Researcher: The target is an HNH domain-containing protein from Peptoniphilus: MKERAECEICGRYDYLEEHHLIPGIANRKLSDKYKLRINVCRACHNKIHNEKELMNWSKKRGQKLFERKHSREEFIKVFGMSYL

The starting binder is an antibody Fv: VH: QVQLVESGGGVVRPGRSLRLSCAASGFPISSRDMNWVRQAPGKGLEWVAYIDKYGDVKYYRDSVKGRFTISRDDSKNTLYLQMNSLRTEDTAVYYCAREQLLLNSSLNIADVLLVWGLGTTVTVSS VL: DIVMTQSPLSLSVTPGEPASISCRSSQSLVDDDGLNYLDWYLQKPGHSPQLLIYLASDRFSGVPDRFSGSGSGTEYTLKISRVEAEDVGVYYCMQSIEEPLTFGQGTKLEIK

Folding the sequences together gives this model.
Amino acid sequence: MKERAECEICGRYDYLEEHHLIPGIANRKLSDKYKLRINVCRACHNKIHNEKELMNWSKKRGQKLFERKHSREEFIKVFGMSYL
Amino acid sequence: QVQLVESGGGVVRPGRSLRLSCAASGFPISSRDMNWVRQAPGKGLEWVAYIDKYGDVKYYRDSVKGRFTISRDDSKNTLYLQMNSLRTEDTAVYYCAREQLLLNSSLNIADVLLVWGLGTTVTVSS
Amino acid sequence: DIVMTQSPLSLSVTPGEPASISCRSSQSLVDDDGLNYLDWYLQKPGHSPQLLIYLASDRFSGVPDRFSGSGSGTEYTLKISRVEAEDVGVYYCMQSIEEPLTFGQGTKLEIK
């Protein structure tokens, strides 16, 4: 069982879940490959999936992290579009 | 209770090396992206280097690339900046800073430099 | 790199009077959702920087409401409605829309 840690969004100590920044079945493997993940509490994870603004932020964050090592052209080839 | 404390600054001649440390308390350094920011005497703030929470992605301002190396030791909860081939223009107070996500009332998130250390002074002179 | 330009670089204000600091960027800081990636920091004498405003206009927790931020695109303003003695220091804008992160030159606020 994982120990409690600080949620990356709200800062509360809780049990954390791994959120893949760019969602979707195919994109989950790609998010794992490129380490486009954050650790968040269940409440924040639910908010990201239920709130359009937070999901938009999640995709943009994933692309920004990817582009620290890779080009935007490469991002589009891998993920099929750009969120930025 | 979150705190960052830098150390390792000093006075050195050009061409020499220094290693700065940033000791974190109140959070595991492995949970956050970290930065170094410097401030030359009488001047403004200047971003220097970035390392992600995994230690896999490192990024540097052009003027220090190839000379400075950012690193972390999660077992010691400490961030490092190895500074080689120091130049007089590297003279500054060096801060470590922790990235933080902030959520506003409109559900927009910003990534900010929220927690700063106290700074350590590096002087490079003949 | 995005160049951030502040004006004025120095400001001397009578206590109780307003102050205004401008920040201009060489490129737009607005994303496609209309968010302005511009933050304001205050560095009090002898201290490290502290966050005041993020996303151009959002006050960080505990920052007095006499501080307000506004602007969009390439032009941003920090206003202090009634300057107090504790507000002295150097104010920096910073853009966070792209790497590398860049700061303005700073605006030193002093009390007359």

How does it sit, numbering the heavy chain (HC) and light chain (LC) sequentially?

Modeller: All structures and outcomes here come from comparing computed interfaces, not from measurement. HC R32, K53 and R98 face the target's acidic E6 and E8. Binder carboxylates pair with target K35, K60, R61 and R68, while HC L101, L107 and I109 cover a nonpolar patch around target I9, L54 and W57.

Researcher: What does HC I109→P do in CDR-H3?

Modeller: Predicted affinity falls sharply. Isoleucine rests against target L54 and W57, whereas the proline variant has no reliable pose. Proline may both sacrifice that packing and distort the loop.

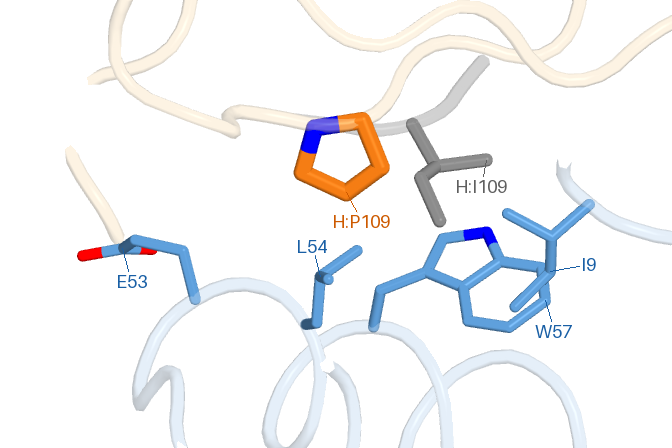
HC I109→P, with the old side chain gray, the new one orange, and target I9, E53, L54 and W57 blue. Dashes in these pictures mark polar contacts in a single prediction; only those that persist from model to model count as bonds in the text.

Researcher: And HC L101→H, in the same loop?

Modeller: The ranking barely moves, so the start remains the incumbent. Histidine keeps leucine's contacts with target I9 and W57 and adds E8 and R61. HC E99 gains a salt bridge to target R61 as HC D33 loses one to R68, so the changes may cancel.

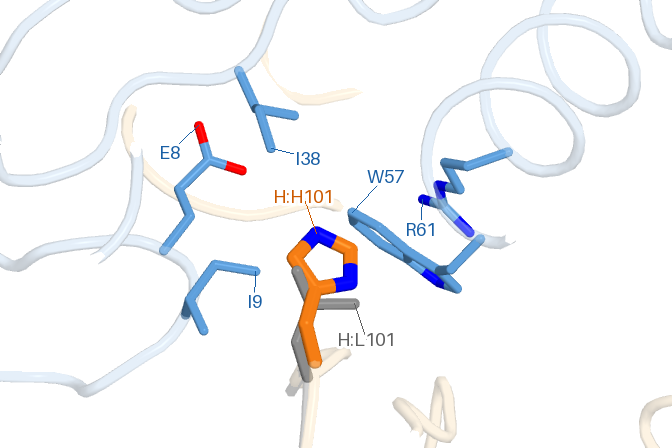
HC L101→H with target E8, I9, W57 and R61.

Researcher: What about HC S31→Y in CDR-H1?

Modeller: It ranks about the same and is not kept. Serine only grazes target E8, and tyrosine lies against target A5, apparently too modest a contact to matter.

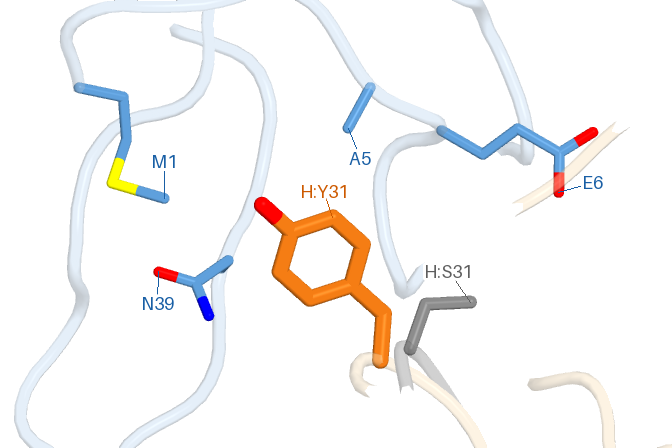
HC S31→Y with target M1, A5, E6 and N39.

Researcher: How does HC L107→R fare in CDR-H3?

Modeller: It ranks far worse. Leucine touches target E51 and L54. Arginine might seem a partner for that glutamate, but the complex cannot be placed with confidence. Its long, charged side chain may fit poorly beside the nonpolar patch.

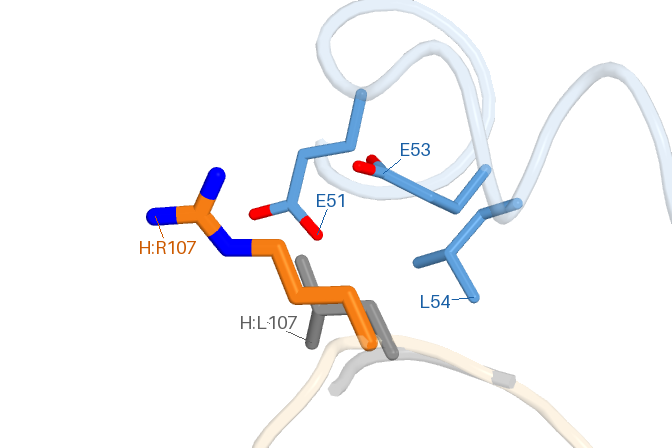
HC L107→R with target E51, E53 and L54.

Researcher: And HC I109→L?

Modeller: Predicted affinity falls, and no dependable pose emerges. Leucine is similarly hydrophobic but branches farther from the backbone, which suggests that the fit against target L54 and W57 depends on isoleucine's shape.

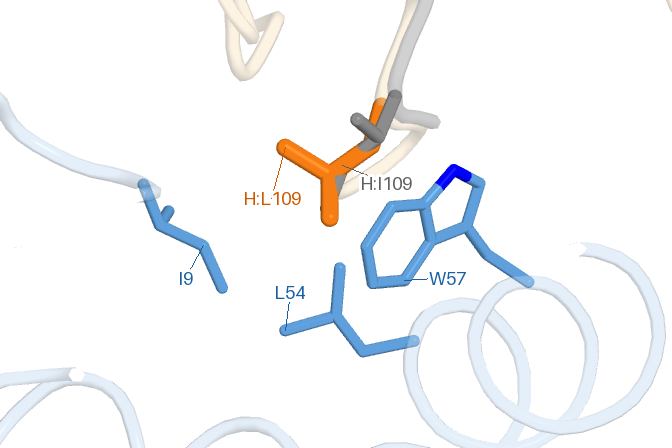
HC I109→L with target I9, L54 and W57.

Researcher: What happens with HC L107→S?

Modeller: Predicted affinity holds roughly level, and leucine stays. Serine still touches target L54 and replaces packing against E51 with a hydrogen bond. A large hydrophobic side chain therefore seems unnecessary here.

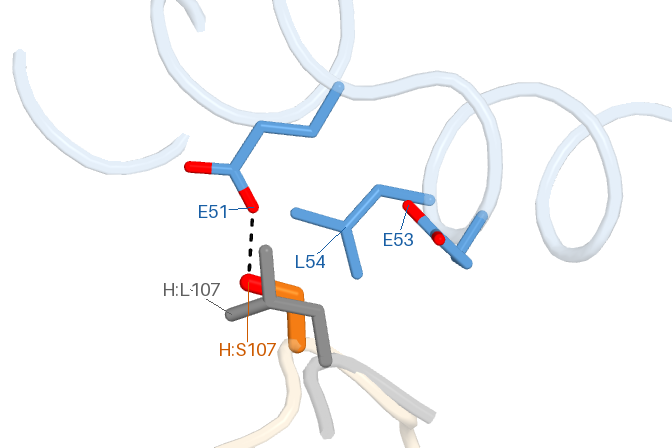
HC L107→S with target E51, E53 and L54.

Researcher: And next door, HC S106→E?

Modeller: The rank is essentially unchanged, as is the incumbent. Neither serine nor glutamate makes lasting contact with the target, so the added charge has no steady partner there.

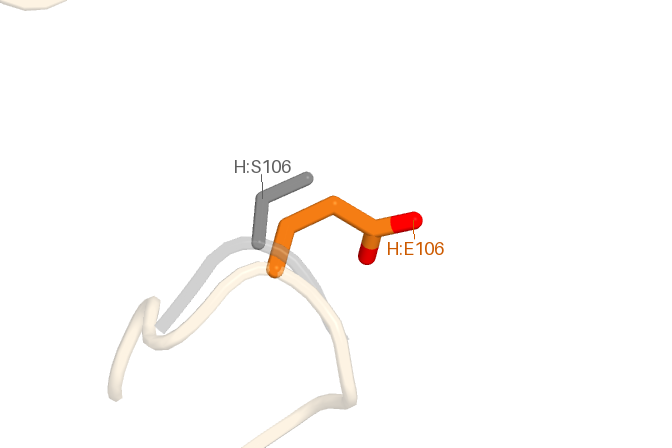
HC S106→E, with no target residue near enough to draw.

Researcher: What does HC R32→H do in CDR-H1?

Modeller: It ranks worse. Arginine forms a salt bridge with target E6 and hydrogen bonds to the backbone of C7 and E8. With histidine the pose is uncertain. A shorter, mostly neutral side chain probably cannot do both jobs.

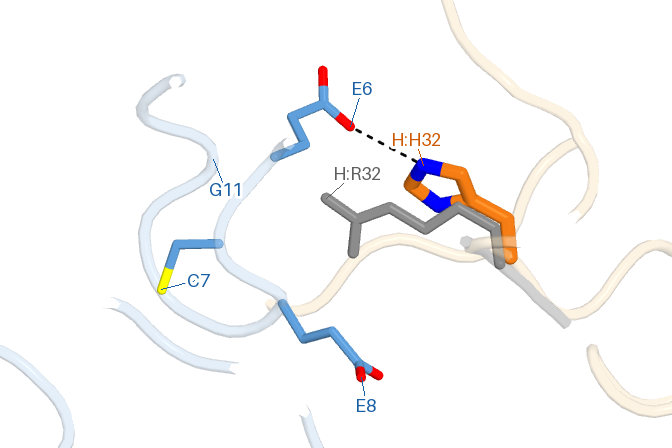
HC R32→H with target E6, C7, E8 and G11.

Researcher: How about HC Y54→E in CDR-H2?

Modeller: Predicted affinity rises, making this the incumbent. Tyrosine leans on target K35. Glutamate keeps that contact and adds a salt bridge to target R37, while HC R32 gains packing against E8. An acid plausibly suits this basic spot better than a neutral ring.

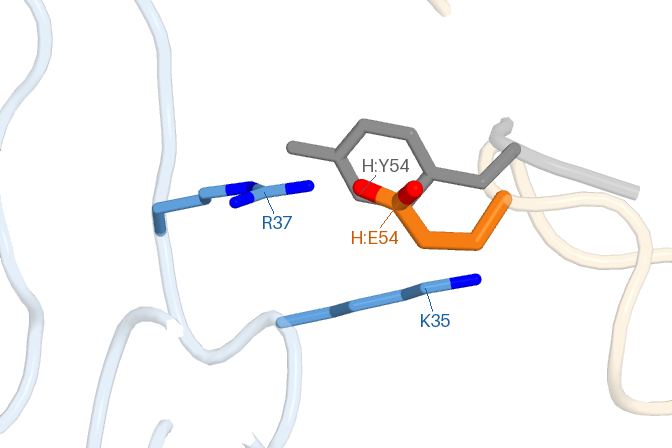
HC Y54→E with target K35 and R37.

Researcher: On that background, what does HC D33→Y do in CDR-H1?

Modeller: Predicted affinity falls steeply. Aspartate's salt bridge to target R68 gives way to a hydrogen bond and packing against L65 and R68, and HC L103 loses contact with target I9. The ring's new contacts apparently cannot make up for the lost charge or the added bulk.

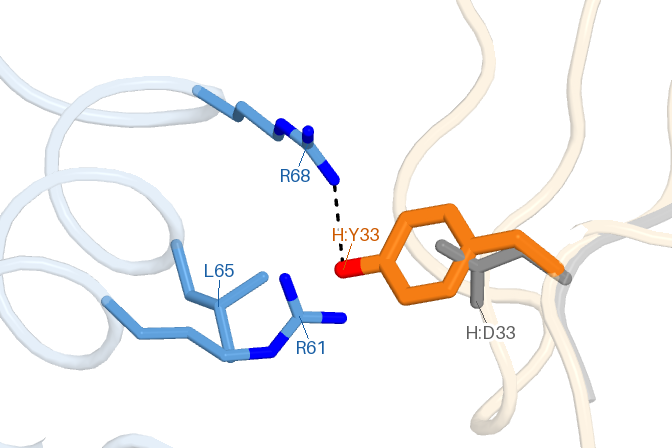
HC D33→Y with target R61, L65 and R68.

Researcher: And HC D56→L in CDR-H2?

Modeller: This mutation ranks worse. In the incumbent, aspartate pairs with both target K35 and K69. Leucine lies against K35 and has a backbone hydrogen bond to K69, but cannot balance either charge, which is the likely cost.

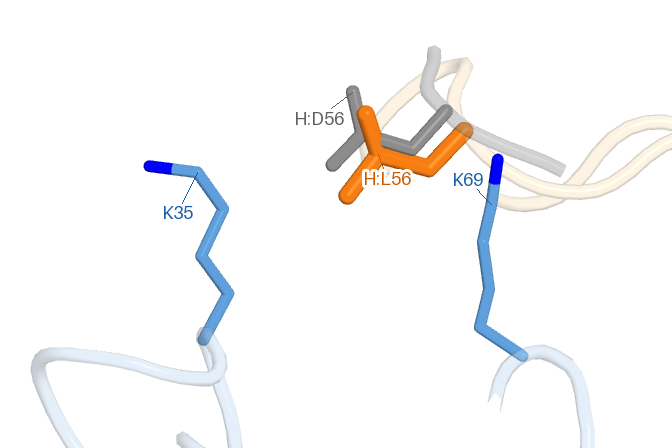
HC D56→L with target K35 and K69.

Researcher: What comes of LC E99→D in CDR-L3?

Modeller: It ranks better and joins HC Y54→E in the incumbent. Although LC E99 pairs with target R68 at the start, it has no stable contact going into this round. Aspartate restores the salt bridge and packs against R68, perhaps because the shorter side chain positions the charge better.

Other shifts may contribute. HC D33 switches from target R68 to R61, HC D52 meets target L65, and HC K53 meets target I38. Salt bridges from HC K53 to target E8 and from HC D56 to target K35 are lost.

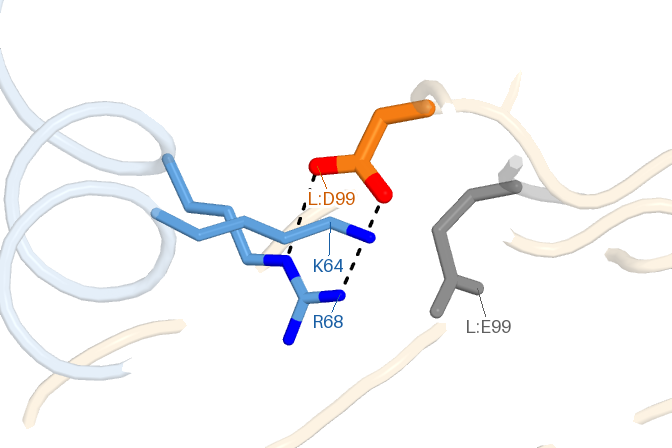
LC E99→D with target K64 and R68.

Researcher: What about HC K53→H in CDR-H2?

Modeller: There is a large fall in predicted affinity. Lysine contacts target E8 and I38 and hydrogen bonds to the backbone of R37, whereas histidine retains only I38. HC R32 also loses contacts with target C7 and E8, and HC D33 ends up near the like-charged E8. Lysine's reach and charge may help organize this whole region.

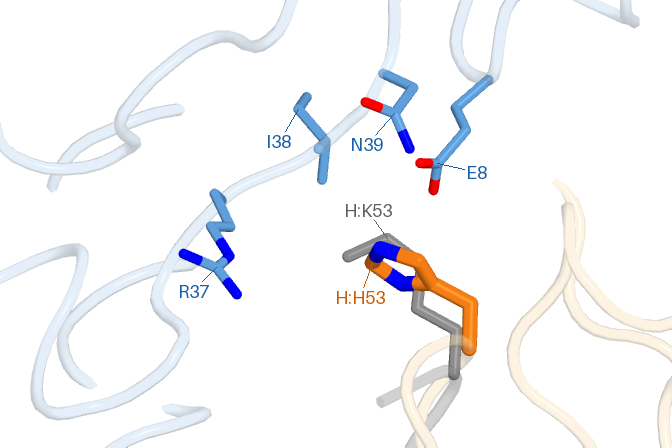
HC K53→H with target E8, R37, I38 and N39.

Researcher: And HC L103→E in CDR-H3?

Modeller: It ranks worse than the incumbent. Leucine's packing against target I9 is traded for a salt bridge to K47. HC L107 gains contact with target L54, but LC S96 loses its backbone hydrogen bond to target K64. Covering I9 may be worth more than the new charge pair.

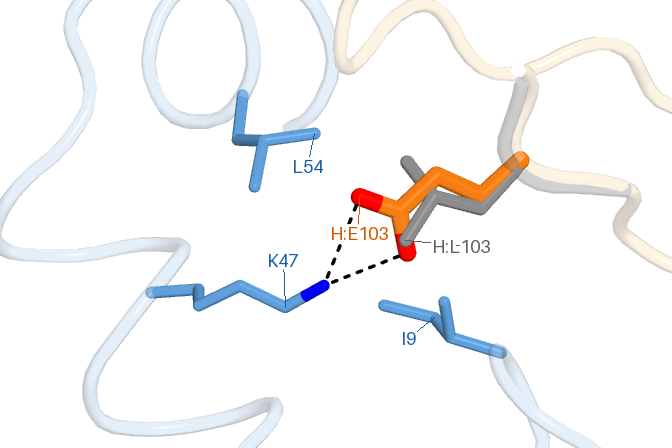
HC L103→E with target I9, K47 and L54.

Researcher: How does HC L107→P fare?

Modeller: Predicted affinity rises, and the mutation is kept. In the incumbent, leucine touches only target E51, while proline reaches both E51 and L54. HC L103 also gains target L54, and HC K53 regains its salt bridge to E8. With serine neutral and arginine far worse on the starting background, a compact residue seems to fit here, and proline's rigidity may also steady the loop.

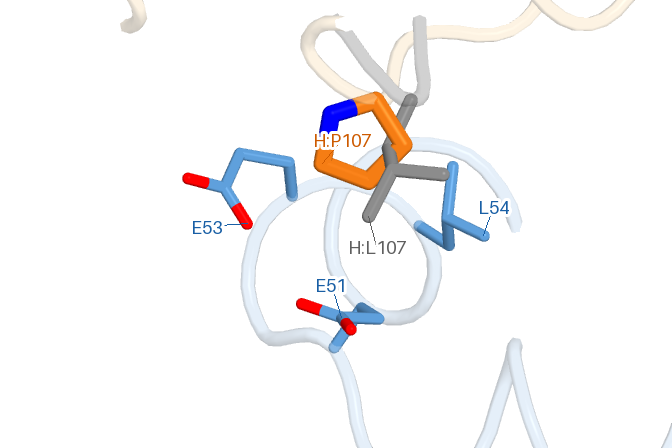
HC L107→P with target E51, E53 and L54.

Researcher: Which design is best overall?

Modeller: The one carrying HC Y54→E/L107→P and LC E99→D, which ranks far better than the start and has a confidently predicted interface: VH: QVQLVESGGGVVRPGRSLRLSCAASGFPISSRDMNWVRQAPGKGLEWVAYIDKEGDVKYYRDSVKGRFTISRDDSKNTLYLQMNSLRTEDTAVYYCAREQLLLNSSPNIADVLLVWGLGTTVTVSS VL: DIVMTQSPLSLSVTPGEPASISCRSSQSLVDDDGLNYLDWYLQKPGHSPQLLIYLASDRFSGVPDRFSGSGSGTEYTLKISRVEAEDVGVYYCMQSIEDPLTFGQGTKLEIK

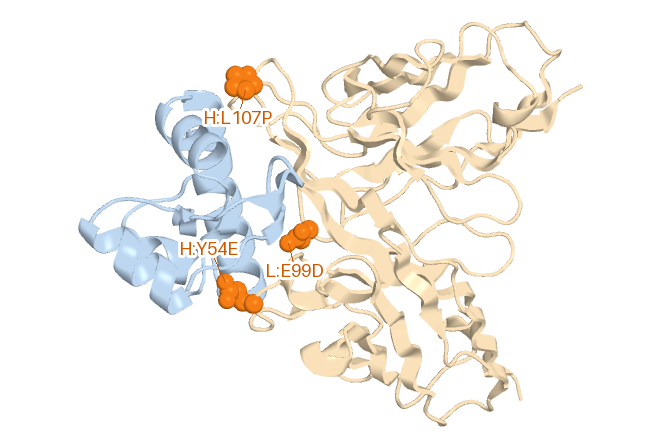
The whole final complex, target pale blue and binder pale orange, with HC Y54→E/L107→P and LC E99→D as orange spheres.

Researcher: What does this target want from a binder?

Modeller: The predictions favor acids facing its basic residues: HC E54 at target R37, HC D56 at K69, HC D33 at R61 and LC D99 at R68. LC D31, D32 and D33 also pair with target K60, though no round tests them. Around target E6 and E8, the preference is for long, positive side chains at HC R32 and K53. The target's I9, L54 and W57 patch favors nonpolar cover from HC L103 and I109, with compact HC P107 at its edge.

The predictions argue against histidine at HC 32 or 53, tyrosine at HC 33, leucine at HC 56, glutamate at HC 103, arginine at HC 107, and proline or even leucine at HC 109. They favor matching charge at the polar sites while preserving a close fit over the nonpolar patch.